The target is a DUF892 family protein from an unclassified Azospirillum, possibly a single domain of it.

Target sequence, whose residues appear without a prefix: MTELEYLNRHHEVTETYIGLARLRLQEGLPGEAGRLLDHCCQKLNELREERMGPELTAKAKAAGLIA

Starting antibody Fv, numbered sequentially along its heavy (H:) and light (L:) chains: VH: EVQLVESGGGLVQPGGSLRLSCAASGYESEFTIDHWVRQAPGKGLEWIGGIHIELDVTIFSPKFKGRFTISADTSKNTAYLQMNSLRAEDTAVYYCARSVVLRALDYWGQGTLVTVSS VL: DIQMTQSPSSLSASVGDRVTITCRASSSVNDRRLHWYQQKPGKAPKLLIYSASKLSSGVPSRFSGSRSGTDFTLTISSLQPEDFATYYCQQSSGYSFISTFGQGTKVEIK

Backbone model:
Amino acid sequence: MTELEYLNRHHEVTETYIGLARLRLQEGLPGEAGRLLDHCCQKLNELREERMGPELTAKAKAAGLIA
Amino acid sequence: EVQLVESGGGLVQPGGSLRLSCAASGYESEFTIDHWVRQAPGKGLEWIGGIHIELDVTIFSPKFKGRFTISADTSKNTAYLQMNSLRAEDTAVYYCARSVVLRALDYWGQGTLVTVSS
Amino acid sequence: DIQMTQSPSSLSASVGDRVTITCRASSSVNDRRLHWYQQKPGKAPKLLIYSASKLSSGVPSRFSGSRSGTDFTLTISSLQPEDFATYYCQQSSGYSFISTFGQGTKVEIK
Repeated sequence: MTELEYLNRHHEVTETYIGLARLRLQEGLPGEAGRLLDHCCQKLNELREERMGPELTAKAKAAGLIA
Repeated sequence: EVQLVESGGGLVQPGGSLRLSCAASGYESEFTIDHWVRQAPGKGLEWIGGIHIELDVTIFSPKFKGRFTISADTSKNTAYLQMNSLRAEDTAVYYCARSVVLRALDYWGQGTLVTVSS
Repeated sequence: DIQMTQSPSSLSASVGDRVTITCRASSSVNDRRLHWYQQKPGKAPKLLIYSASKLSSGVPSRFSGSRSGTDFTLTISSLQPEDFATYYCQQSSGYSFISTFGQGTKVEIK
């Protein structure tokens, strides 16, 4: 995955899930907003792993830099 | 391929109610929103709102909040626009449209005409 | 709310002309969220350009989009008979998902 592809997807994930979480907060649903933010974090982790590839991901996990 | 089919348009008296349906099939992504857009005769496009069907989160233009509601039935892949307290100025072609990324409206239905007249 | 003001509201042009349509945003708009649509009479709109400058699938290369500050521009380098239509810009920047269209630009044959 190219750097530009990564940045575009990163921005799409963050704007989407932060936006949806914000709407749930405005509706008085903080539990739902929290789950959307957790999902955002999960999607960003998956995206980071796709960019890094398996070898660098394994090294980063062994070093305690990512889960 | 994405296909969107609106239904439920017709003639209604002022003060009446009408529910439009948008039956959707085809490609979805984690960013997919189904939108409602209207166009009064001879006028421009006006965004009403949208819904993320899987997450059941609705977004409204401030202009339409209160009289209109958006919902979905994920088991039928169908979005709905409920319109209440209709007025003559609500006369328009109502489109449903789908965005799958970038909030760009890639896919449009054919539109359904709503006429509000005595 | 971000307002999108299109100019001109209408124009008359001949086949082969270079046509330029501008949308001005009332405040900053992310390129990723600025899109252009073409609509012919009696038909639904069609996505023409996405993310300010990228052509939608099947769109001829005579169409292009660009940005200068808060002004977004749609250009048709050499107008063809099938290009007589109404053009709309649309933005949906930020976290609210609120979307706004410009008022449209009608391109007519001279």

All structures and mutation effects described here come from computational prediction, not from measurement.

## Mutant 1

What happens when H:Phe31 to Tyr and L:Tyr95 to Ser are made in the starting design?

Predicted affinity falls, so the starting design remains the parent. There, H:Phe31 in CDR-H1 rests against Glu12, Val13 and Thr16, while L:Tyr95 in CDR-L3 covers Glu15, Ile18, Gly19 and Arg22. Adding a hydroxyl to one ring and removing the other could disturb both patches, but the mutant cannot be placed reliably enough to tell.

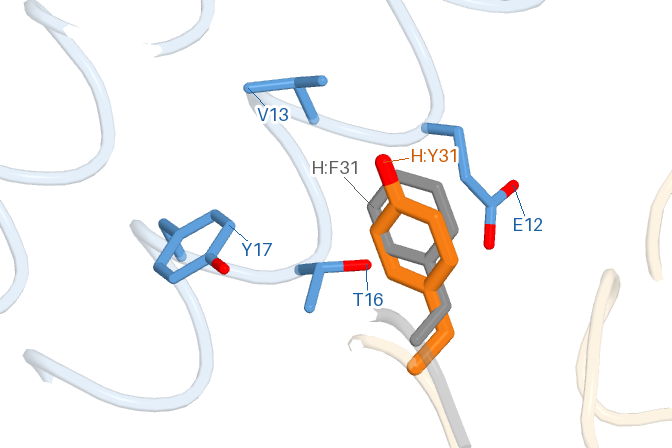
H:Phe31 to Tyr beside Glu12, Val13, Thr16 and Tyr17, with the old side chain gray, the new one orange and target residues blue. Each close-up shows one of several predicted models, with close polar atoms joined by dashes; the text follows the consensus of the predictions, so the two can differ.

## Mutant 2

How does H:Phe31 to Arg fare alongside H:Asp56 to Glu?

The modelled interaction gets weaker, and neither is kept. Arginine puts a charge where a ring met the nonpolar Val13, which may be unfavorable. In the parent, H:Asp56 of CDR-H2 has a backbone hydrogen bond with Arg24. The mutant's position is too uncertain to say whether it survives.

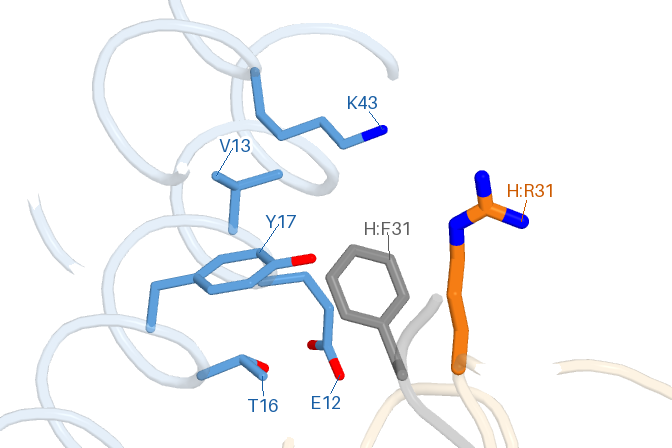
H:Phe31 to Arg, overlaid on the parent's pose, near Glu12, Val13, Thr16, Tyr17 and Lys43.

## Mutant 3

What do H:Phe31 to Val and H:Leu55 to Val do together?

Predicted affinity rises, and this mutant becomes the parent. H:Val31 reaches Glu12, Val13 and Thr16 with less bulk than phenylalanine. In CDR-H2, H:Val55 retains Tyr17 and Leu36, adding contact with His39 and a backbone hydrogen bond with Arg35.

Nearby, H:Glu54 gains a hydrogen bond to His39, H:His52 settles against Tyr17, and H:Glu30 leaves Lys43 for Val13. Shorter side chains may let the loops sit closer to the helices, though neither mutation can be credited alone.

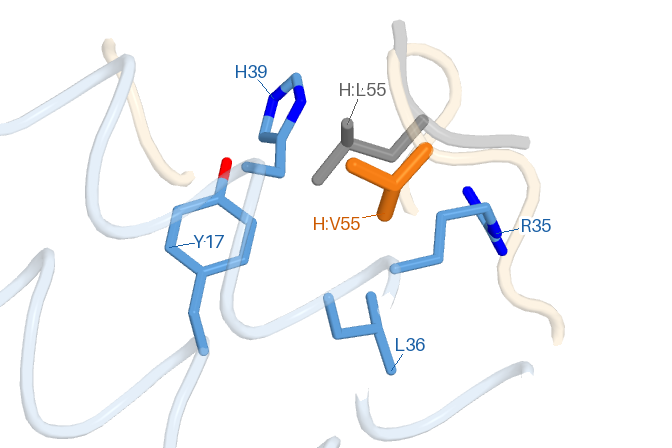
H:Leu55 to Val among Tyr17, Arg35, Leu36 and His39, with the old binder overlaid on the new pose.

## Mutant 4

What follows from H:Glu30 to Gln with L:Ser96 to Phe?

The modelled interface deteriorates sharply, so the parent stays. Neutral glutamine cannot reproduce the salt bridge from H:Glu30 to Arg9. L:Ser96 only grazes Leu20 and Leu23, and a phenyl ring may not fit there. Both explanations are tentative because the mutant has no dependable binding geometry.

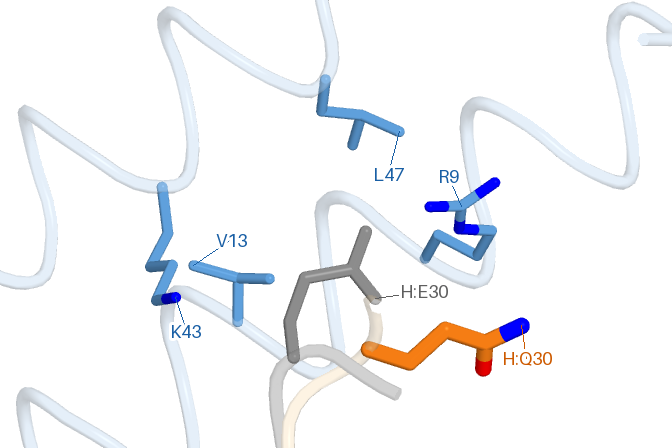
H:Glu30 to Gln near Arg9, Val13, Lys43 and Leu47.

## Mutant 5

And if H:Glu30 to Leu is paired with H:His52 to Ser?

This mutant is predicted to bind more weakly and is dropped. H:Leu30 lies against Val13, Lys43 and Leu47 and preserves the backbone hydrogen bond with Tyr17, but forfeits the Arg9 salt bridge. H:Ser52 loses histidine's packing and hydrogen bond with Tyr17 and merely brushes Leu20. New nonpolar contacts apparently do not repay these losses.

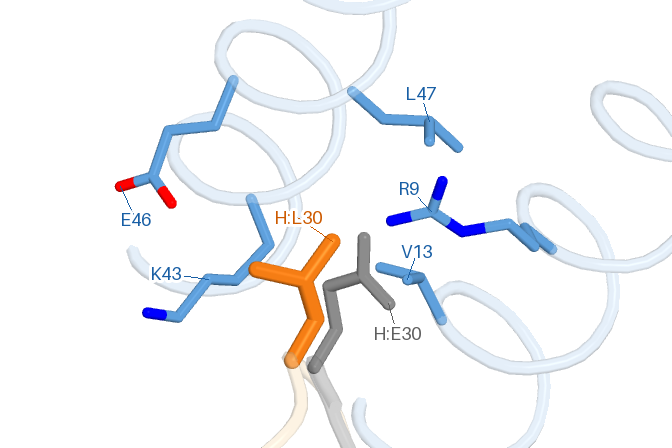
H:Glu30 to Leu amid Arg9, Val13, Lys43, Glu46 and Leu47.

## Mutant 6

What is the effect of H:Val31 to Phe plus L:Arg33 to Ser?

Predicted affinity is lower, leaving the parent in place. The restored phenylalanine meets the same residues as valine. In CDR-L1, however, L:Arg33 forms salt bridges with Glu12 and Glu15, whereas serine makes no lasting contact. Lost charge pairing is a plausible cause, although the reversion may contribute too.

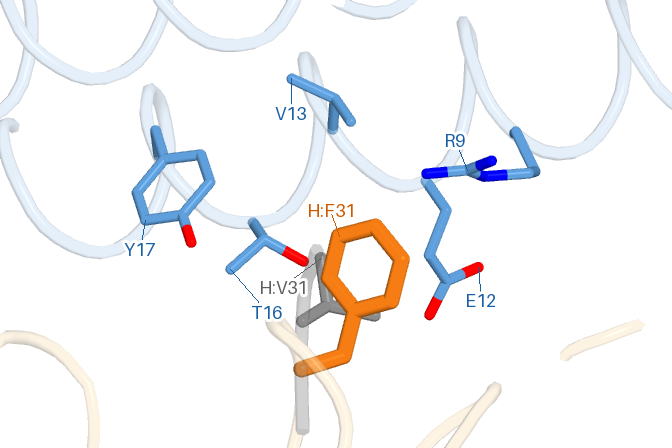
H:Val31 to Phe beside Arg9, Glu12, Val13, Thr16 and Tyr17.

## Mutant 7

How does the interface respond to H:Arg103 to Ile and L:Arg32 to Glu?

The modelled interaction weakens, and both are discarded. H:Arg103 in CDR-H3 only skims Glu15 and Thr16, and isoleucine finds no stable partner. L:Glu32 still hydrogen-bonds to His11, but gives up arginine's salt bridge with Glu12 and brings a negative charge close to Glu15. Repulsion from this acidic patch is a likely factor.

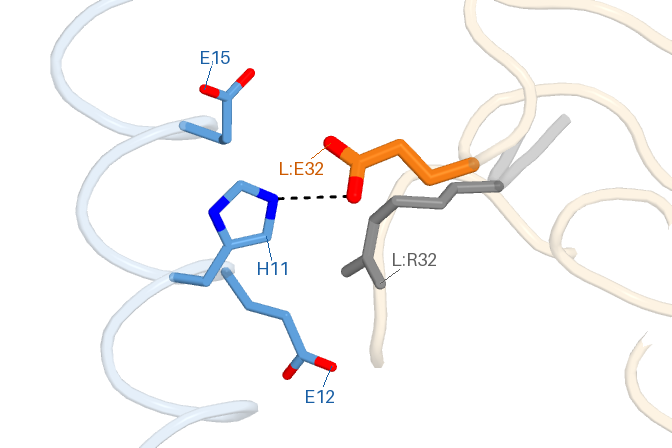
L:Arg32 to Glu facing His11, Glu12 and Glu15.

## Mutant 8

What comes of combining H:Val31 to Tyr with L:Phe97 to Lys?

Predicted affinity falls steeply, and the parent is retained. H:Tyr31 touches Glu12 and Val13 but no longer Thr16, while its neighbor H:Glu30 exchanges Arg9 and Val13 for a salt bridge with Lys43. In CDR-L3, L:Lys97 reaches Gly19 and the backbone of Glu15, abandoning phenylalanine's hydrophobic contact with Leu20. Disrupted packing at either site could be responsible.

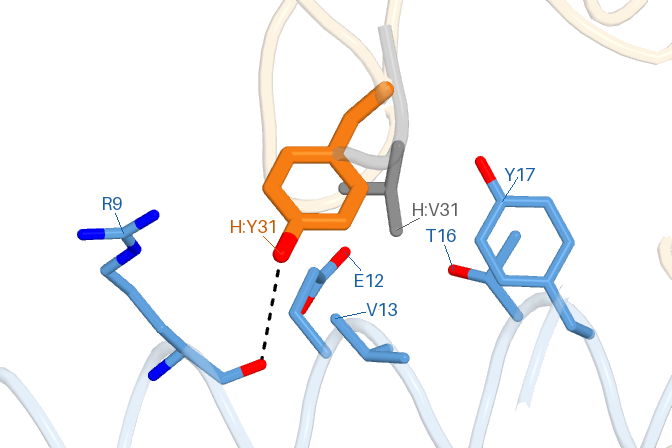
H:Val31 to Tyr near Arg9, Glu12, Val13, Thr16 and Tyr17.

## Mutant 9

What about H:Val57 to Ser together with L:Phe97 to Ser?

Predicted affinity is about the same, and the pair is not adopted. L:Ser97 lets go of the target, but H:Ser57 keeps Leu20, adds Leu36 and hydrogen-bonds to Arg24. H:Thr58 also gains a backbone hydrogen bond with Arg24, and H:Ile59 meets Leu20 and Leu23. These heavy-chain gains may offset the missing ring.

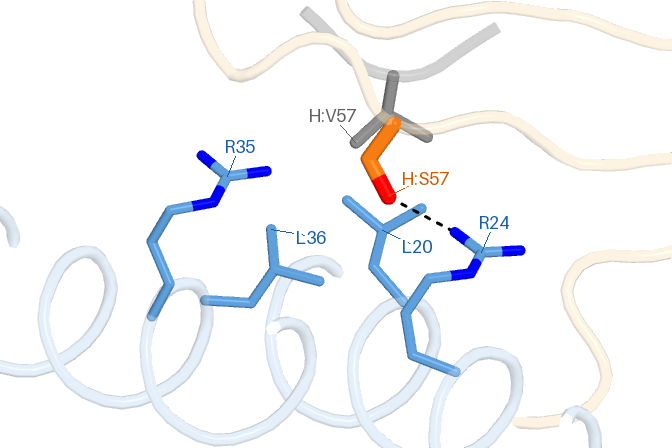
H:Val57 to Ser among Leu20, Arg24, Arg35 and Leu36.

## Mutant 10

Where do H:His52 to Tyr and H:Val101 to Lys lead?

The mutant is predicted to bind more tightly and takes over as parent. H:Tyr52 trades histidine's contacts with Tyr17 for packing against Thr16 and Leu20. H:Ile59 now also meets Leu20, H:Val57 reaches Leu36, and H:Glu30 leans on Lys43.

H:Lys101 in CDR-H3 hardly contacts Glu12, against which valine rested, though its charge may suit the acidic surroundings. Fuller coverage of the leucines could help, but similar neighboring contacts appear in rejected mutants, and the two mutations are not tested separately.

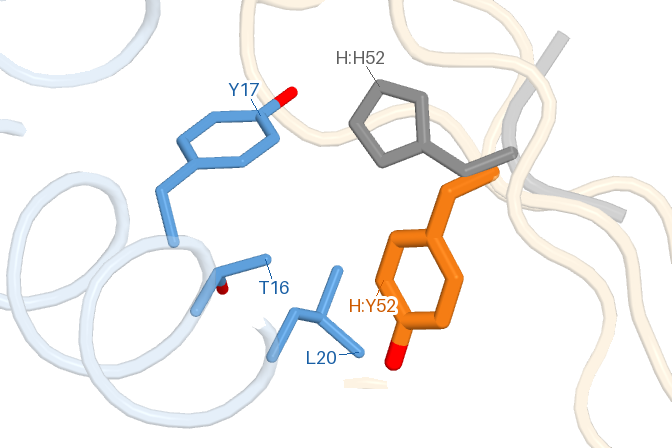
H:His52 to Tyr beside Thr16, Tyr17 and Leu20.

## Mutant 11

How do L:Arg33 to Tyr and L:Tyr95 to Asn compare with the parent?

The modelled interaction is essentially unchanged, so the parent stands. L:Tyr33 replaces the salt bridges to Glu12 and Glu15 with packing and a hydrogen bond at Glu15, perhaps compensating as serine could not. L:Asn95 only grazes Arg22 and Leu23, suggesting that tyrosine's packing against Arg22 is dispensable here.

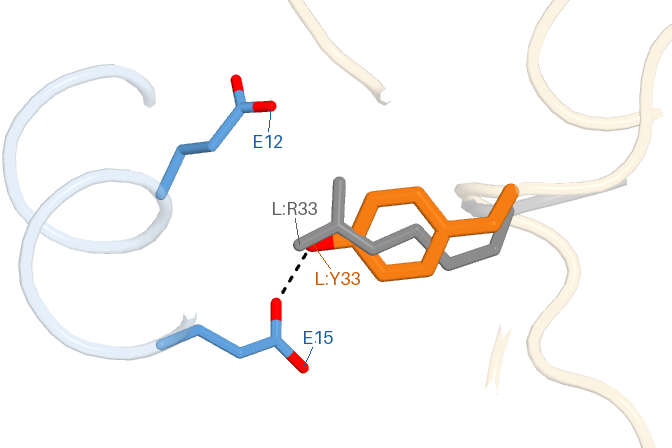
L:Arg33 to Tyr facing Glu12 and Glu15.

## Mutant 12

What results from H:Val31 to Gln with H:Thr58 to Trp?

Predicted affinity is much lower, and neither is carried forward. The longer, polar glutamine turns valine's packing against Glu12 and Thr16 into glancing contacts with Glu12, Val13 and Tyr17. H:Trp58, like threonine, scarcely reaches Arg24. H:Glu30 also loses Val13 and its backbone hydrogen bond with Tyr17, and H:Ile59 loses Leu20, suggesting that both loops are unsettled.

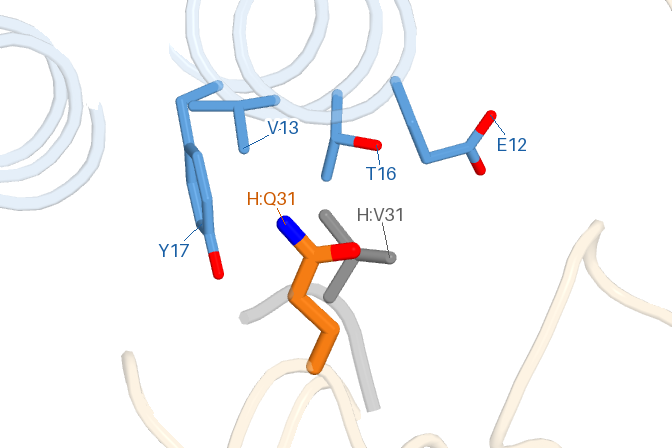
H:Val31 to Gln near Glu12, Val13, Thr16 and Tyr17.

## Mutant 13

What happens with H:Leu102 to Glu and L:Tyr95 to Phe?

Predicted affinity holds roughly steady, and the parent is kept. H:Glu102 loses the backbone hydrogen bond with Glu12 and sets a like charge beside it. L:Phe95, lacking the hydroxyl, only brushes Arg22 and Leu23. Although H:Val31 gains Tyr17, the contacts do not readily explain this tolerance.

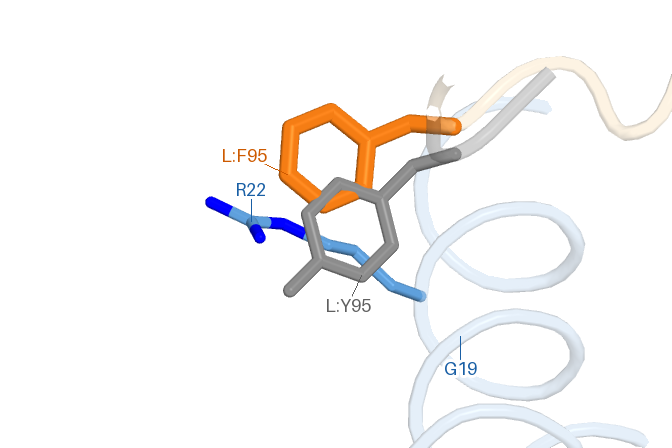
L:Tyr95 to Phe beside Gly19 and Arg22.

## Mutant 14

How do H:Val31 to Tyr and L:Phe97 to Lys behave in the current parent?

The modelled interface deteriorates, so the pair is again rejected. H:Tyr31 contacts Val13 instead of Glu12 and Thr16. L:Lys97 gains a salt bridge with Glu15 and keeps Thr16 and Gly19, but releases Leu20, while H:Leu102 loses its backbone hydrogen bond with Glu12. The added charge pair seems insufficient to make up the difference.

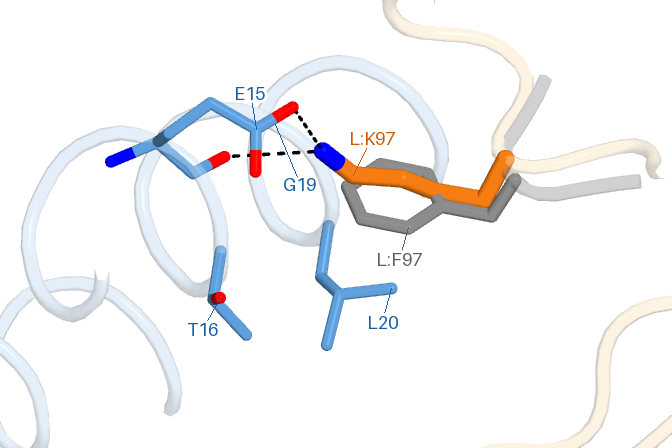
L:Phe97 to Lys among Glu15, Thr16, Gly19 and Leu20.

## Mutant 15

What does H:Tyr52 to Pro do in company with H:Arg103 to Lys?

Predicted affinity falls, and the parent remains. Proline cannot span Thr16 and Leu20 as the aromatic ring does, and its constrained backbone may reshape CDR-H2, where H:Val55 loses its hydrogen bond with Arg35. H:Lys103 hydrogen-bonds to Thr16, where arginine only skimmed Glu15, but this apparently does not compensate.

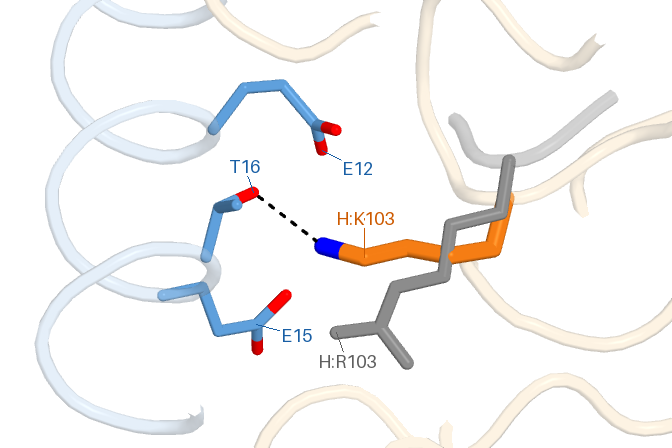
H:Arg103 to Lys near Glu12, Glu15 and Thr16.

## What the target wants

The best design is mutant 10, with far higher predicted affinity than the start and a confidently modelled interface. It carries H:Phe31 to Val, H:His52 to Tyr, H:Leu55 to Val and H:Val101 to Lys.

Final sequence: VH: EVQLVESGGGLVQPGGSLRLSCAASGYESEVTIDHWVRQAPGKGLEWIGGIYIEVDVTIFSPKFKGRFTISADTSKNTAYLQMNSLRAEDTAVYYCARSVKLRALDYWGQGTLVTVSS VL: DIQMTQSPSSLSASVGDRVTITCRASSSVNDRRLHWYQQKPGKAPKLLIYSASKLSSGVPSRFSGSRSGTDFTLTISSLQPEDFATYYCQQSSGYSFISTFGQGTKVEIK

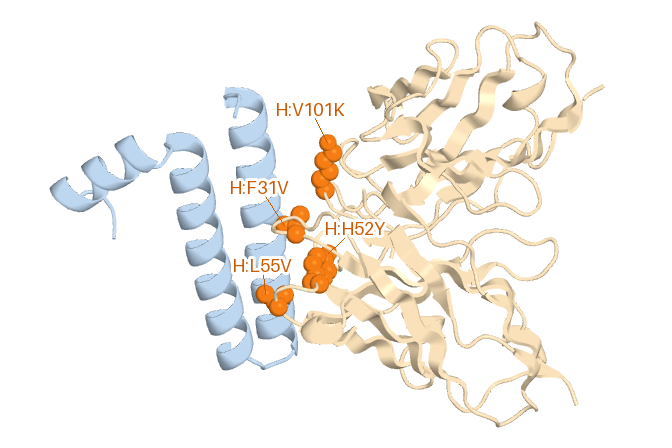
The final complex, with the target pale blue, the binder pale orange and side chains that differ from the start as orange spheres.

The predictions favor compact nonpolar side chains at H:31, against Glu12 and Thr16, and at H:55, against Tyr17, Leu36 and His39. They also favor covering Thr16 and Leu20 with the aromatic rings of H:Tyr52 and L:Phe97, supported at Leu20 by H:Val57 and H:Ile59. Around this core, the preferred charges are complementary: H:Glu30 pairs with Arg9, H:Glu54 with Lys43, and L:Arg32 and L:Arg33 with the acidic patch of Glu12 and Glu15.

There appears to be latitude at L:95 and H:102, for tyrosine at L:33, and for serines at H:57 and L:97 together. The predictions argue against large or polar residues at H:31, removing the charge at H:30, serine or proline at H:52, an acid at L:32 and lysine at L:97. Because every mutation comes paired with another, each of these preferences remains an inference.